# Editing a nanobody against a sigma factor

The target is an RNA polymerase sigma factor from Lachnospiraceae, possibly a single domain of it. Its site is a helical surface that mixes hydrophobic side chains with charged, mostly acidic ones.

Target sequence: MAEEEKLLMRLKNRKRNAIDEAIEVYTPYLSTVLYNMLGNRLPKEDIEEILSDVFVTLWKNADTIDLEKGTLRAYLAAVARNFALKN

Starting nanobody (VHH): QVQLVESGGGLVQSGDSLRLSCTASGRTVLIKSMGWYRQAPGKRRELVADITSDGSTNYADSVKGRFTISRDNTKDTVYLQMNSLKPEDTAVYYCNAEMHIPGRQYWGKGTQVTVSS

Folding the sequences together gives this model.
Amino acid sequence: MAEEEKLLMRLKNRKRNAIDEAIEVYTPYLSTVLYNMLGNRLPKEDIEEILSDVFVTLWKNADTIDLEKGTLRAYLAAVARNFALKN
Amino acid sequence: QVQLVESGGGLVQSGDSLRLSCTASGRTVLIKSMGWYRQAPGKRRELVADITSDGSTNYADSVKGRFTISRDNTKDTVYLQMNSLKPEDTAVYYCNAEMHIPGRQYWGKGTQVTVSS
């Protein structure tokens, strides 16, 4: 929780190292979410492109994220599921 | 996808300096590191220098102390300052970007550096 707050604040301040950290921290989890939904339908490269879309979305929308409404982890999973459902 | 555009190559004399630039566009937030490779006629492409997003640098032994890589993260531009140039530095210099996701590299078209005696 406190680590997510610090990471999100750095993303809101447009620190490029924050997006690098977010990718390293959340890729294992988000890969599991995406593979559970898509692993029997899409090749690895297509799933990785969706994962890339999730992190680009995080970078673009960081200012709108409110940790009073949920965790950063939950936000990213929701974004990933939304992209997966459109496939 | 990322596109890389190099500039700054040319013909110079031994002992001169030259500064190369490379500007990335596209999904640049996904770039893990950027750097420079070079290829002389009849030789394999070799790493010259690279720099990660956190600023960590790496140099080939043949250029240490003479070349400096630097970066402007807000504009996704890397620079290679090449001092004390030697004829053996003559090569095509290629900008490179290594991506977090997907795990692949992108290359520029290259810029010629020619060092005469």
């Amino acid at each position: 929780m406190a680590e997510e707050e610090k990471l999100l604040m750095r993303l809101k301040n447009r620190k490029r190292n924050a997006i690098d950290e977010a990718i390293e921290v959340y890729t294992p989890y988000l890969s599991t979410v995406l593979y559970n939904m898509l692993g029997n339908r899409l090749p690895k490269e297509d799933i990785e492109e969706i994962l890339s879309d999730v992190f680009v979305t995080l970078w673009k929308n960081a200012d709108t994220i409110d940790l009073e409404k949920g965790t950063l982890r939950a936000y990213l999973a929701a974004v990933a599921r939304n992209f997966a459902l459109k496939n | 996808q990322v596109q890389l555009v190099e500039s700054g190559g040319g013909l110079v004399q031994s002992g001169d300096s030259l500064r190369l630039s490379c500007t990335a566009s596209g999904r640049t937030v996904l770039i893990k590191s950027m750097g420079w490779y070079r290829q002389a006629p009849g030789k394999r492409r070799e790493l010259v220098a690279d720099i990660t997003s956190d600023g960590s640098t790496n140099y080939a032994d043949s250029v240490k102390g003479r070349f400096t890589i630097s970066r402007d993260n807000t504009k996704d531009t890397v620079y290679l300052q090449m001092n004390s140039l030697k004829p053996e530095d003559t090569a095509v210099y290629y900008c490179n970007a290594e991506m977090h996701i997907p795990g692949r590299q992108y290359w520029g078209k290259g810029t010629q550096v020619t060092v005469s005696s």

Residues are numbered sequentially along each chain, not by an antibody scheme, and all edits are to the binder. Every structure and binding outcome here is a computer prediction, not a measurement.

## S53E/H100L

Binder Ser53 (CDR2) and His100 (CDR3) both hydrogen-bond to target Asp20, and the histidine also lies against target Ile23. Is S53E/H100L worth making for tighter binding? No, it is predicted to bind far worse.

No reliable complex emerges. Leucine cannot keep the hydrogen bond and glutamate may repel Asp20, so either edit could be responsible.

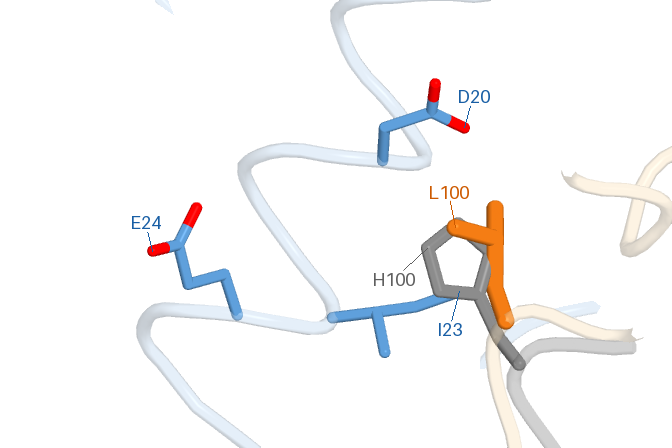
H100L beside target Asp20, Ile23 and Glu24, with the old side chain gray, the new orange and target residues blue. Each close-up shows one of several predicted models, with close polar atoms joined by dashes; the description keeps to bonds found in a majority of the models.

## R27Y/I101E

Binder Arg27 (CDR1) forms salt bridges with target Glu49 and Asp53, while binder Ile101 (CDR3) nestles among target Ile23, Glu48, Leu51, Ser52 and Phe55. Is binding diminished in R27Y/I101E? Yes, predicted binding falls sharply.

The mutant cannot be placed with confidence. It gives up the salt bridges and probably brings an unwelcome charge into a largely hydrophobic patch.

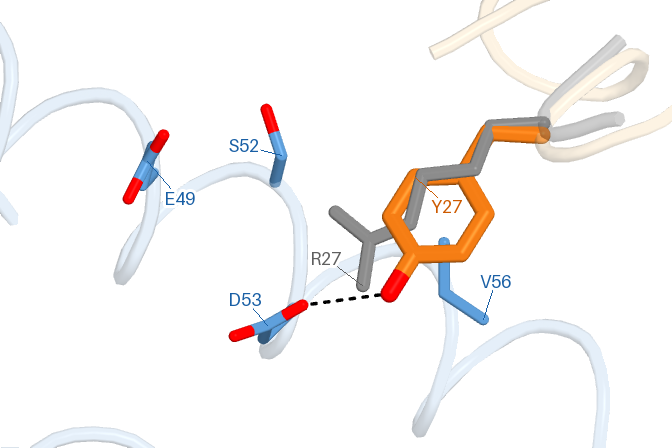
R27Y with target Glu49, Asp53 and Val56.

## T28S/V29S/I101V

In CDR1, Thr28 makes a backbone hydrogen bond to target Arg16, and Val29 rests on target Ile19 and Trp59. Binder Ile101 occupies the hydrophobic patch. Does T28S/V29S/I101V compromise recognition? Yes, modelled recognition suffers badly.

Its position on the target is uncertain. Each edit removes nonpolar surface, which may leave too little to bury.

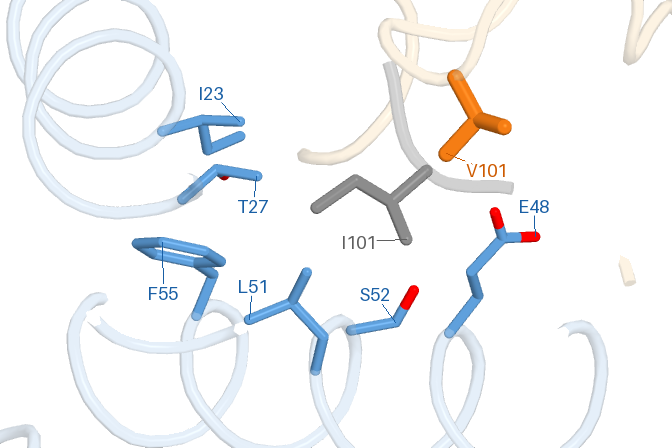
I101V laid onto the earlier pose, among target Ile23, Leu51 and Phe55.

## R27K/L30P

Binder Arg27 pairs with target Glu49 and Asp53, and Leu30, also in CDR1, leans on target Ser52 and Val56. How does R27K/L30P change affinity? It is expected to lower it greatly.

There is no dependable structure. Lysine keeps the charge with less reach, and proline may distort the loop.

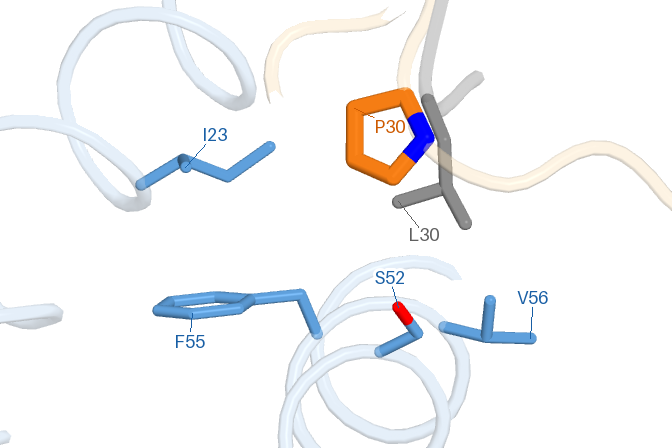
L30P laid onto the earlier pose, near target Ser52, Phe55 and Val56.

## R27E/I101R

These edits replace binder Arg27, which faces target Glu49 and Asp53, and binder Ile101, which sits against target Leu51 and Phe55. How does R27E/I101R look for binding? Very poor, according to the prediction.

No convincing pose is found. Glutamate likely repels the target's acids, and arginine would be costly to bury.

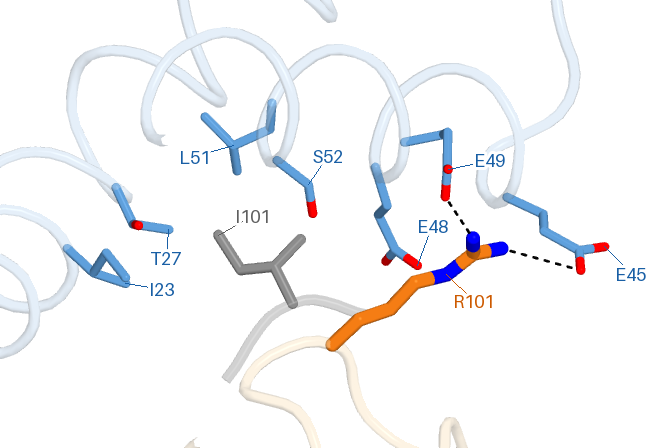
I101R with target Ile23, Glu48 and Leu51.

## L30R/D54A

Binder Leu30 contacts target Ser52 and Val56, while Asp54 in CDR2 only grazes target Asn17. Is L30R/D54A worth synthesizing? No, its computed binding is far weaker.

Its placement is unresolved. A long, charged side chain may fit poorly against Val56, though the alanine could contribute too.

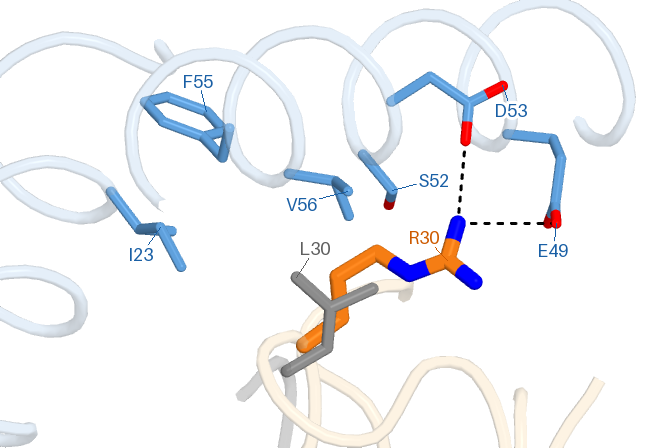
L30R near target Ser52, Asp53 and Val56.

## V29Y/I31L/H100T

Binder Val29 meets target Ile19 and Trp59. Ile31 in CDR1 brushes target Asp20, to which binder His100 hydrogen-bonds. Does V29Y/I31L/H100T diminish binding? Yes, a large loss is predicted.

No contacts can be trusted here. Tyrosine may be too bulky for valine's place, and threonine too short to stand in for histidine.

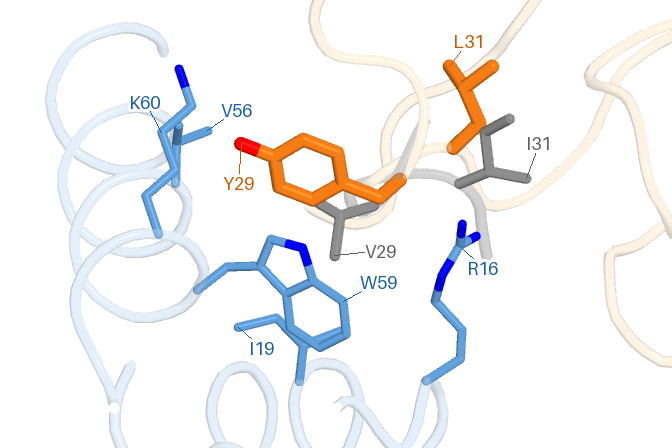
V29Y and I31L with target Arg16, Ile19 and Trp59.

## H100W/I101F

In CDR3, His100 touches target Asp20 and Ile23, and Ile101 covers the patch around target Leu51 and Phe55. Does H100W/I101F compromise recognition? No, predicted recognition improves, and both edits pass into the best design so far.

Binder Trp100 keeps the hydrogen bond to Asp20 and also reaches target Glu24. Binder Phe101 retains isoleucine's partners and adds target Thr27. The larger side chains probably cover the surface more fully, though neither can be credited alone.

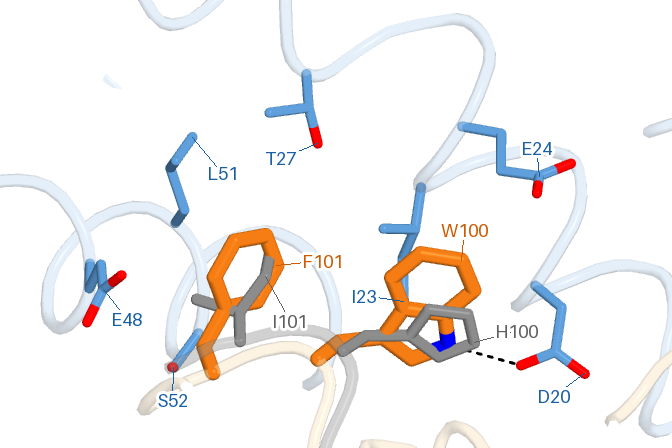
H100W and I101F with target Asp20, Ile23, Glu24, Thr27 and Leu51.

## T28E/I31Q

Binder Thr28 has its backbone hydrogen bond to target Arg16, and binder Ile31 skims target Arg16 and Asp20. What does T28E/I31Q do to affinity? It lowers the predicted affinity, so the edits are dropped.

Binder Glu28 gains a salt bridge to target Lys60, and binder Gln31 hydrogen-bonds to Arg16. However, binder Val29 leaves target Ile19 and Trp59, and that lost packing may outweigh the new polar contacts.

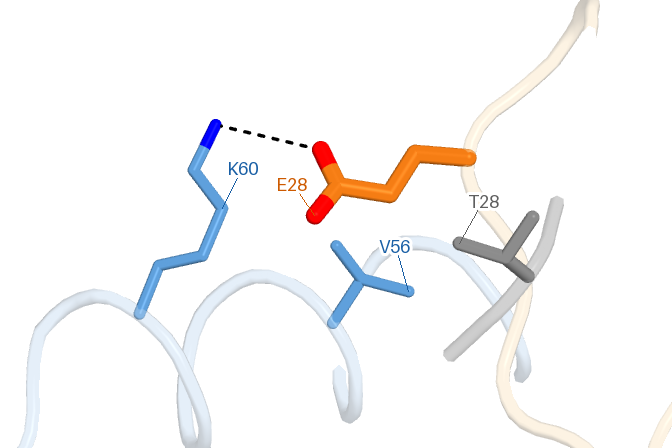
T28E with target Val56 and Lys60, the old binder laid onto the new pose.

## V29F/L30I

Binder Val29 sits on target Ile19 and Trp59, and binder Leu30 on target Ser52 and Val56. How does V29F/L30I look? Poor: modelled binding deteriorates steeply.

CDR1 rearranges. Its Ile30 reaches target Ile19, Ile23 and Phe55, but its Phe29 hardly engages and its Thr28 loses the bond to target Arg16. The ring may be too large for the space valine fills.

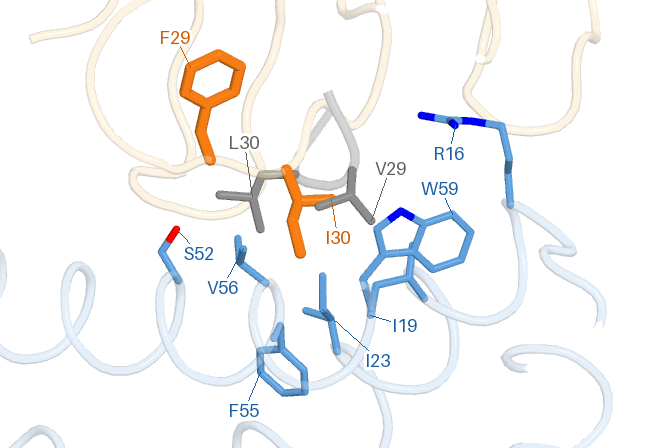
V29F and L30I with target Ile19, Phe55, Val56 and Trp59.

## V29L/W100Y/F101I

Binder Val29 touches target Ile19 and Trp59. In CDR3, Trp100 hydrogen-bonds to target Asp20 and Phe101 spans the hydrophobic patch. Is V29L/W100Y/F101I worth making? No, it is expected to bind far worse than the best design so far.

Binder Leu29 keeps valine's partners, but binder Tyr100 lacks the hydrogen bond here. Binder Ile101 misses target Ile23, Thr27 and Phe55, and binder Leu30 leaves target Val56. Looser packing overall is a plausible cause.

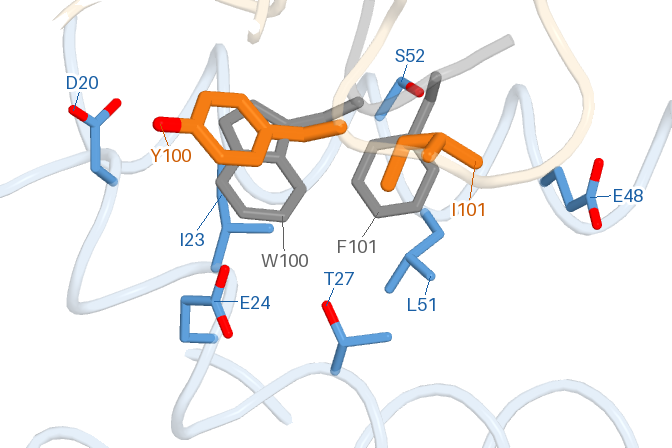
W100Y and F101I with target Asp20, Ile23, Thr27 and Leu51.

## S53D/F101T/G103D

Binder Ser53 hydrogen-bonds to target Asp20. In CDR3, Phe101 fills the hydrophobic patch and Gly103 just reaches target Glu48. Is binding diminished in S53D/F101T/G103D? Yes, the computed drop is large.

Binder Thr101 and Asp103 form backbone-mediated hydrogen bonds with Glu48, but threonine loses target Ile23, Thr27 and Phe55. The binder's new Asp53 also lies close to Asp20. Repulsion and lost burial probably both hurt.

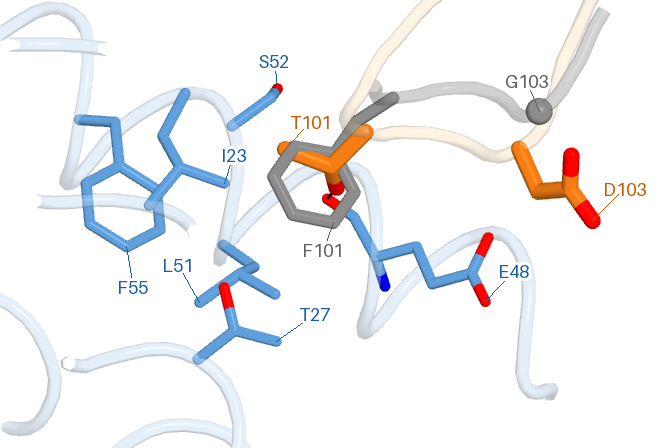
F101T and G103D with target Ile23, Glu48 and Phe55.

## I31T/F101Y/P102R

Binder Ile31 lightly contacts target Arg16 and Asp20. In CDR3, Phe101 lies against target Leu51 and Phe55, and Pro102 grazes target Glu48. Does I31T/F101Y/P102R compromise recognition? Yes, severely, in the prediction.

No reliable contacts are available to explain it. Burying tyrosine's hydroxyl could be costly, but the other edits are not ruled out.

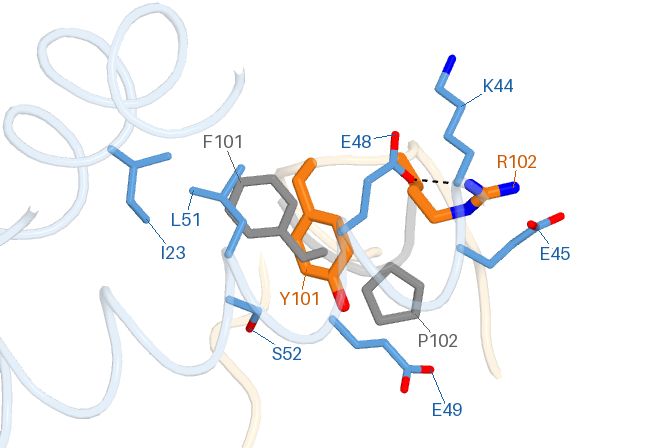
F101Y and P102R with target Glu45, Glu48, Glu49 and Leu51.

## S53N/W100F/P102N

Binder Ser53 and Trp100 both hydrogen-bond to target Asp20, while binder Pro102 makes little contact with target Glu48. How does S53N/W100F/P102N change affinity? It is predicted to raise it, making this mutant the best design so far.

Binder Asn102 hydrogen-bonds to target Glu49 and the backbone of target Glu45, and makes a backbone bond with Glu48. Binder Phe100 gives up the bond to Asp20, but binder Asn53 keeps one and framework Lys75 adds a salt bridge there. These polar gains may drive the improvement, even as binder Phe101 loses target Thr27.

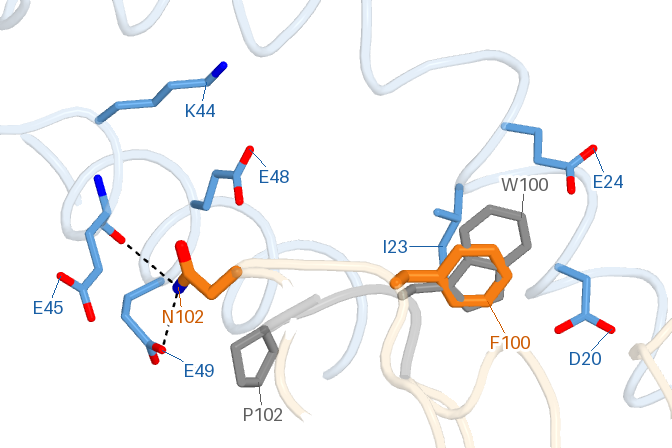
W100F and P102N with target Asp20, Ile23, Glu45, Glu48 and Glu49.

## F100Y/R104L

In CDR3, Phe100 rests on target Asp20 and Ile23, and Arg104 forms a salt bridge with target Glu49. How does F100Y/R104L look for binding? Promising: predicted binding improves, and both edits are kept.

Binder Tyr100 hydrogen-bonds to Asp20 while staying on Ile23, and binder Leu104 has no lasting target contact. The hydroxyl may help, but the edits are not tested separately. Tyrosine makes no such bond in V29L/W100Y/F101I, so its value probably depends on its neighbors.

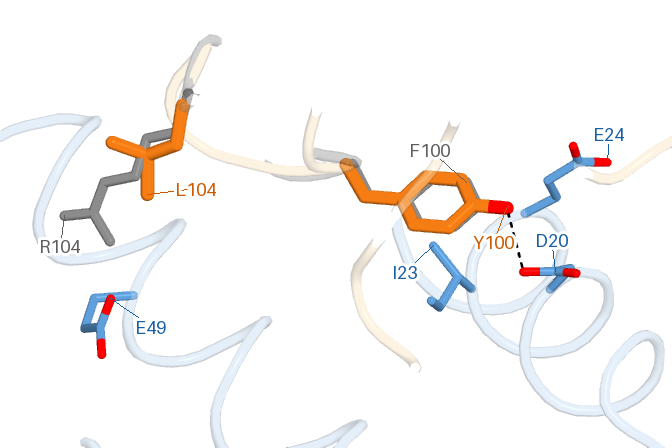
F100Y and R104L with target Asp20, Ile23 and Glu49.

## V29R/N102D

Binder Val29 now touches target Arg16, Ile19 and Trp59, and binder Asn102 hydrogen-bonds with target Glu45 and Glu48. Is V29R/N102D worth synthesizing? No, far weaker binding is expected.

The mutant finds no convincing position. Both edits may bring like charges together, arginine near Arg16 and aspartate among the glutamates.

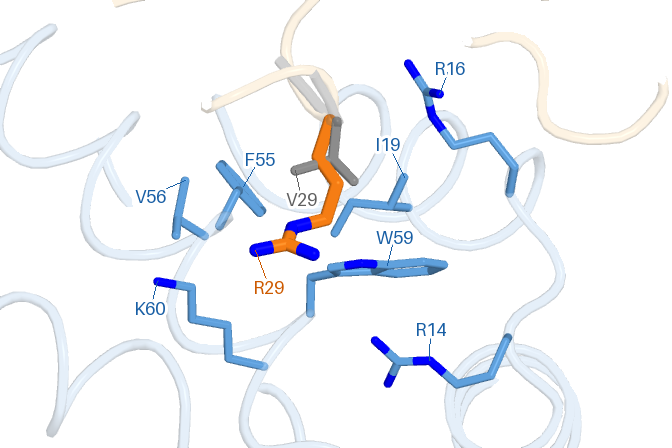
V29R laid onto the earlier pose, near target Arg16, Ile19 and Trp59.

## Y100V/F101P

Binder Tyr100 hydrogen-bonds to target Asp20, and binder Phe101 covers the hydrophobic patch. Does Y100V/F101P diminish binding? Yes, modelled binding is greatly reduced.

Binder Val100 keeps only target Ile23, and binder Pro101 only target Leu51 and Ser52. Framework Thr74 and Lys75 lose their contacts around target Arg16 and Asp20, suggesting that removing the aromatic rings unsettles the wider interface.

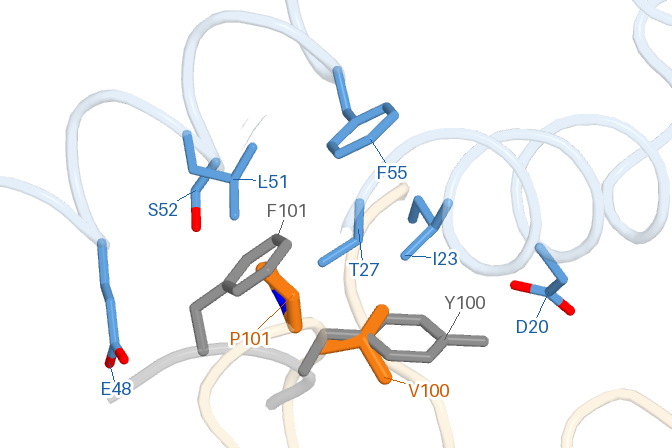
Y100V and F101P with target Asp20, Ile23, Leu51 and Phe55.

## The final design and what the target favors

The best design overall carries S53N/H100Y/I101F/P102N/R104L. It is predicted to bind far better than the start, with a confidently modelled interface.

Final sequence: QVQLVESGGGLVQSGDSLRLSCTASGRTVLIKSMGWYRQAPGKRRELVADITNDGSTNYADSVKGRFTISRDNTKDTVYLQMNSLKPEDTAVYYCNAEMYFNGLQYWGKGTQVTVSS

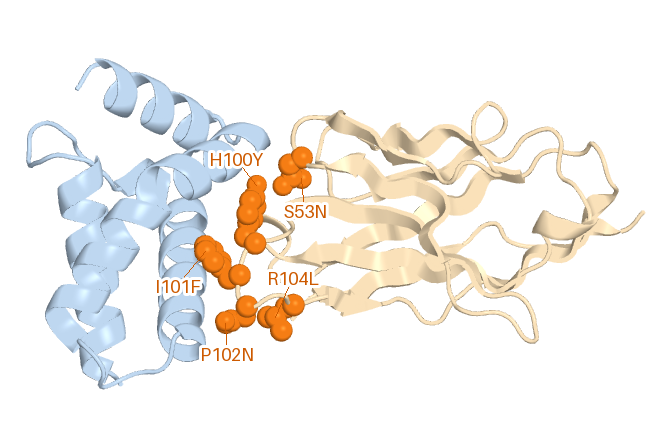
The final complex, with the target pale blue, the binder pale orange and side chains changed from the start as orange spheres.

Because the edits come in groups, preferences at single positions are inferences. In CDR3, the predictions favor phenylalanine at 101 against target Ile23, Leu51 and Phe55, and an aromatic ring at 100, where tyrosine can also bond to target Asp20. They favor neutral hydrogen-bonding side chains, such as asparagine, at binder positions 53 and 102, facing the target's acids. The salt bridge from binder position 104 appears dispensable.

They also favor the original CDR1: Arg27 for target Glu49 and Asp53, Thr28 with its backbone bond to target Arg16, and nonpolar Val29 and Leu30 for target Ile19, Trp59 and Val56. Framework Thr74, Lys75 and Asp76 add support around target Arg16 and Asp20.

The predictions argue against acids facing the target's acids, small or polar residues at binder position 101, bulky or charged ones at binder position 29, and new polar contacts made at the expense of hydrophobic packing.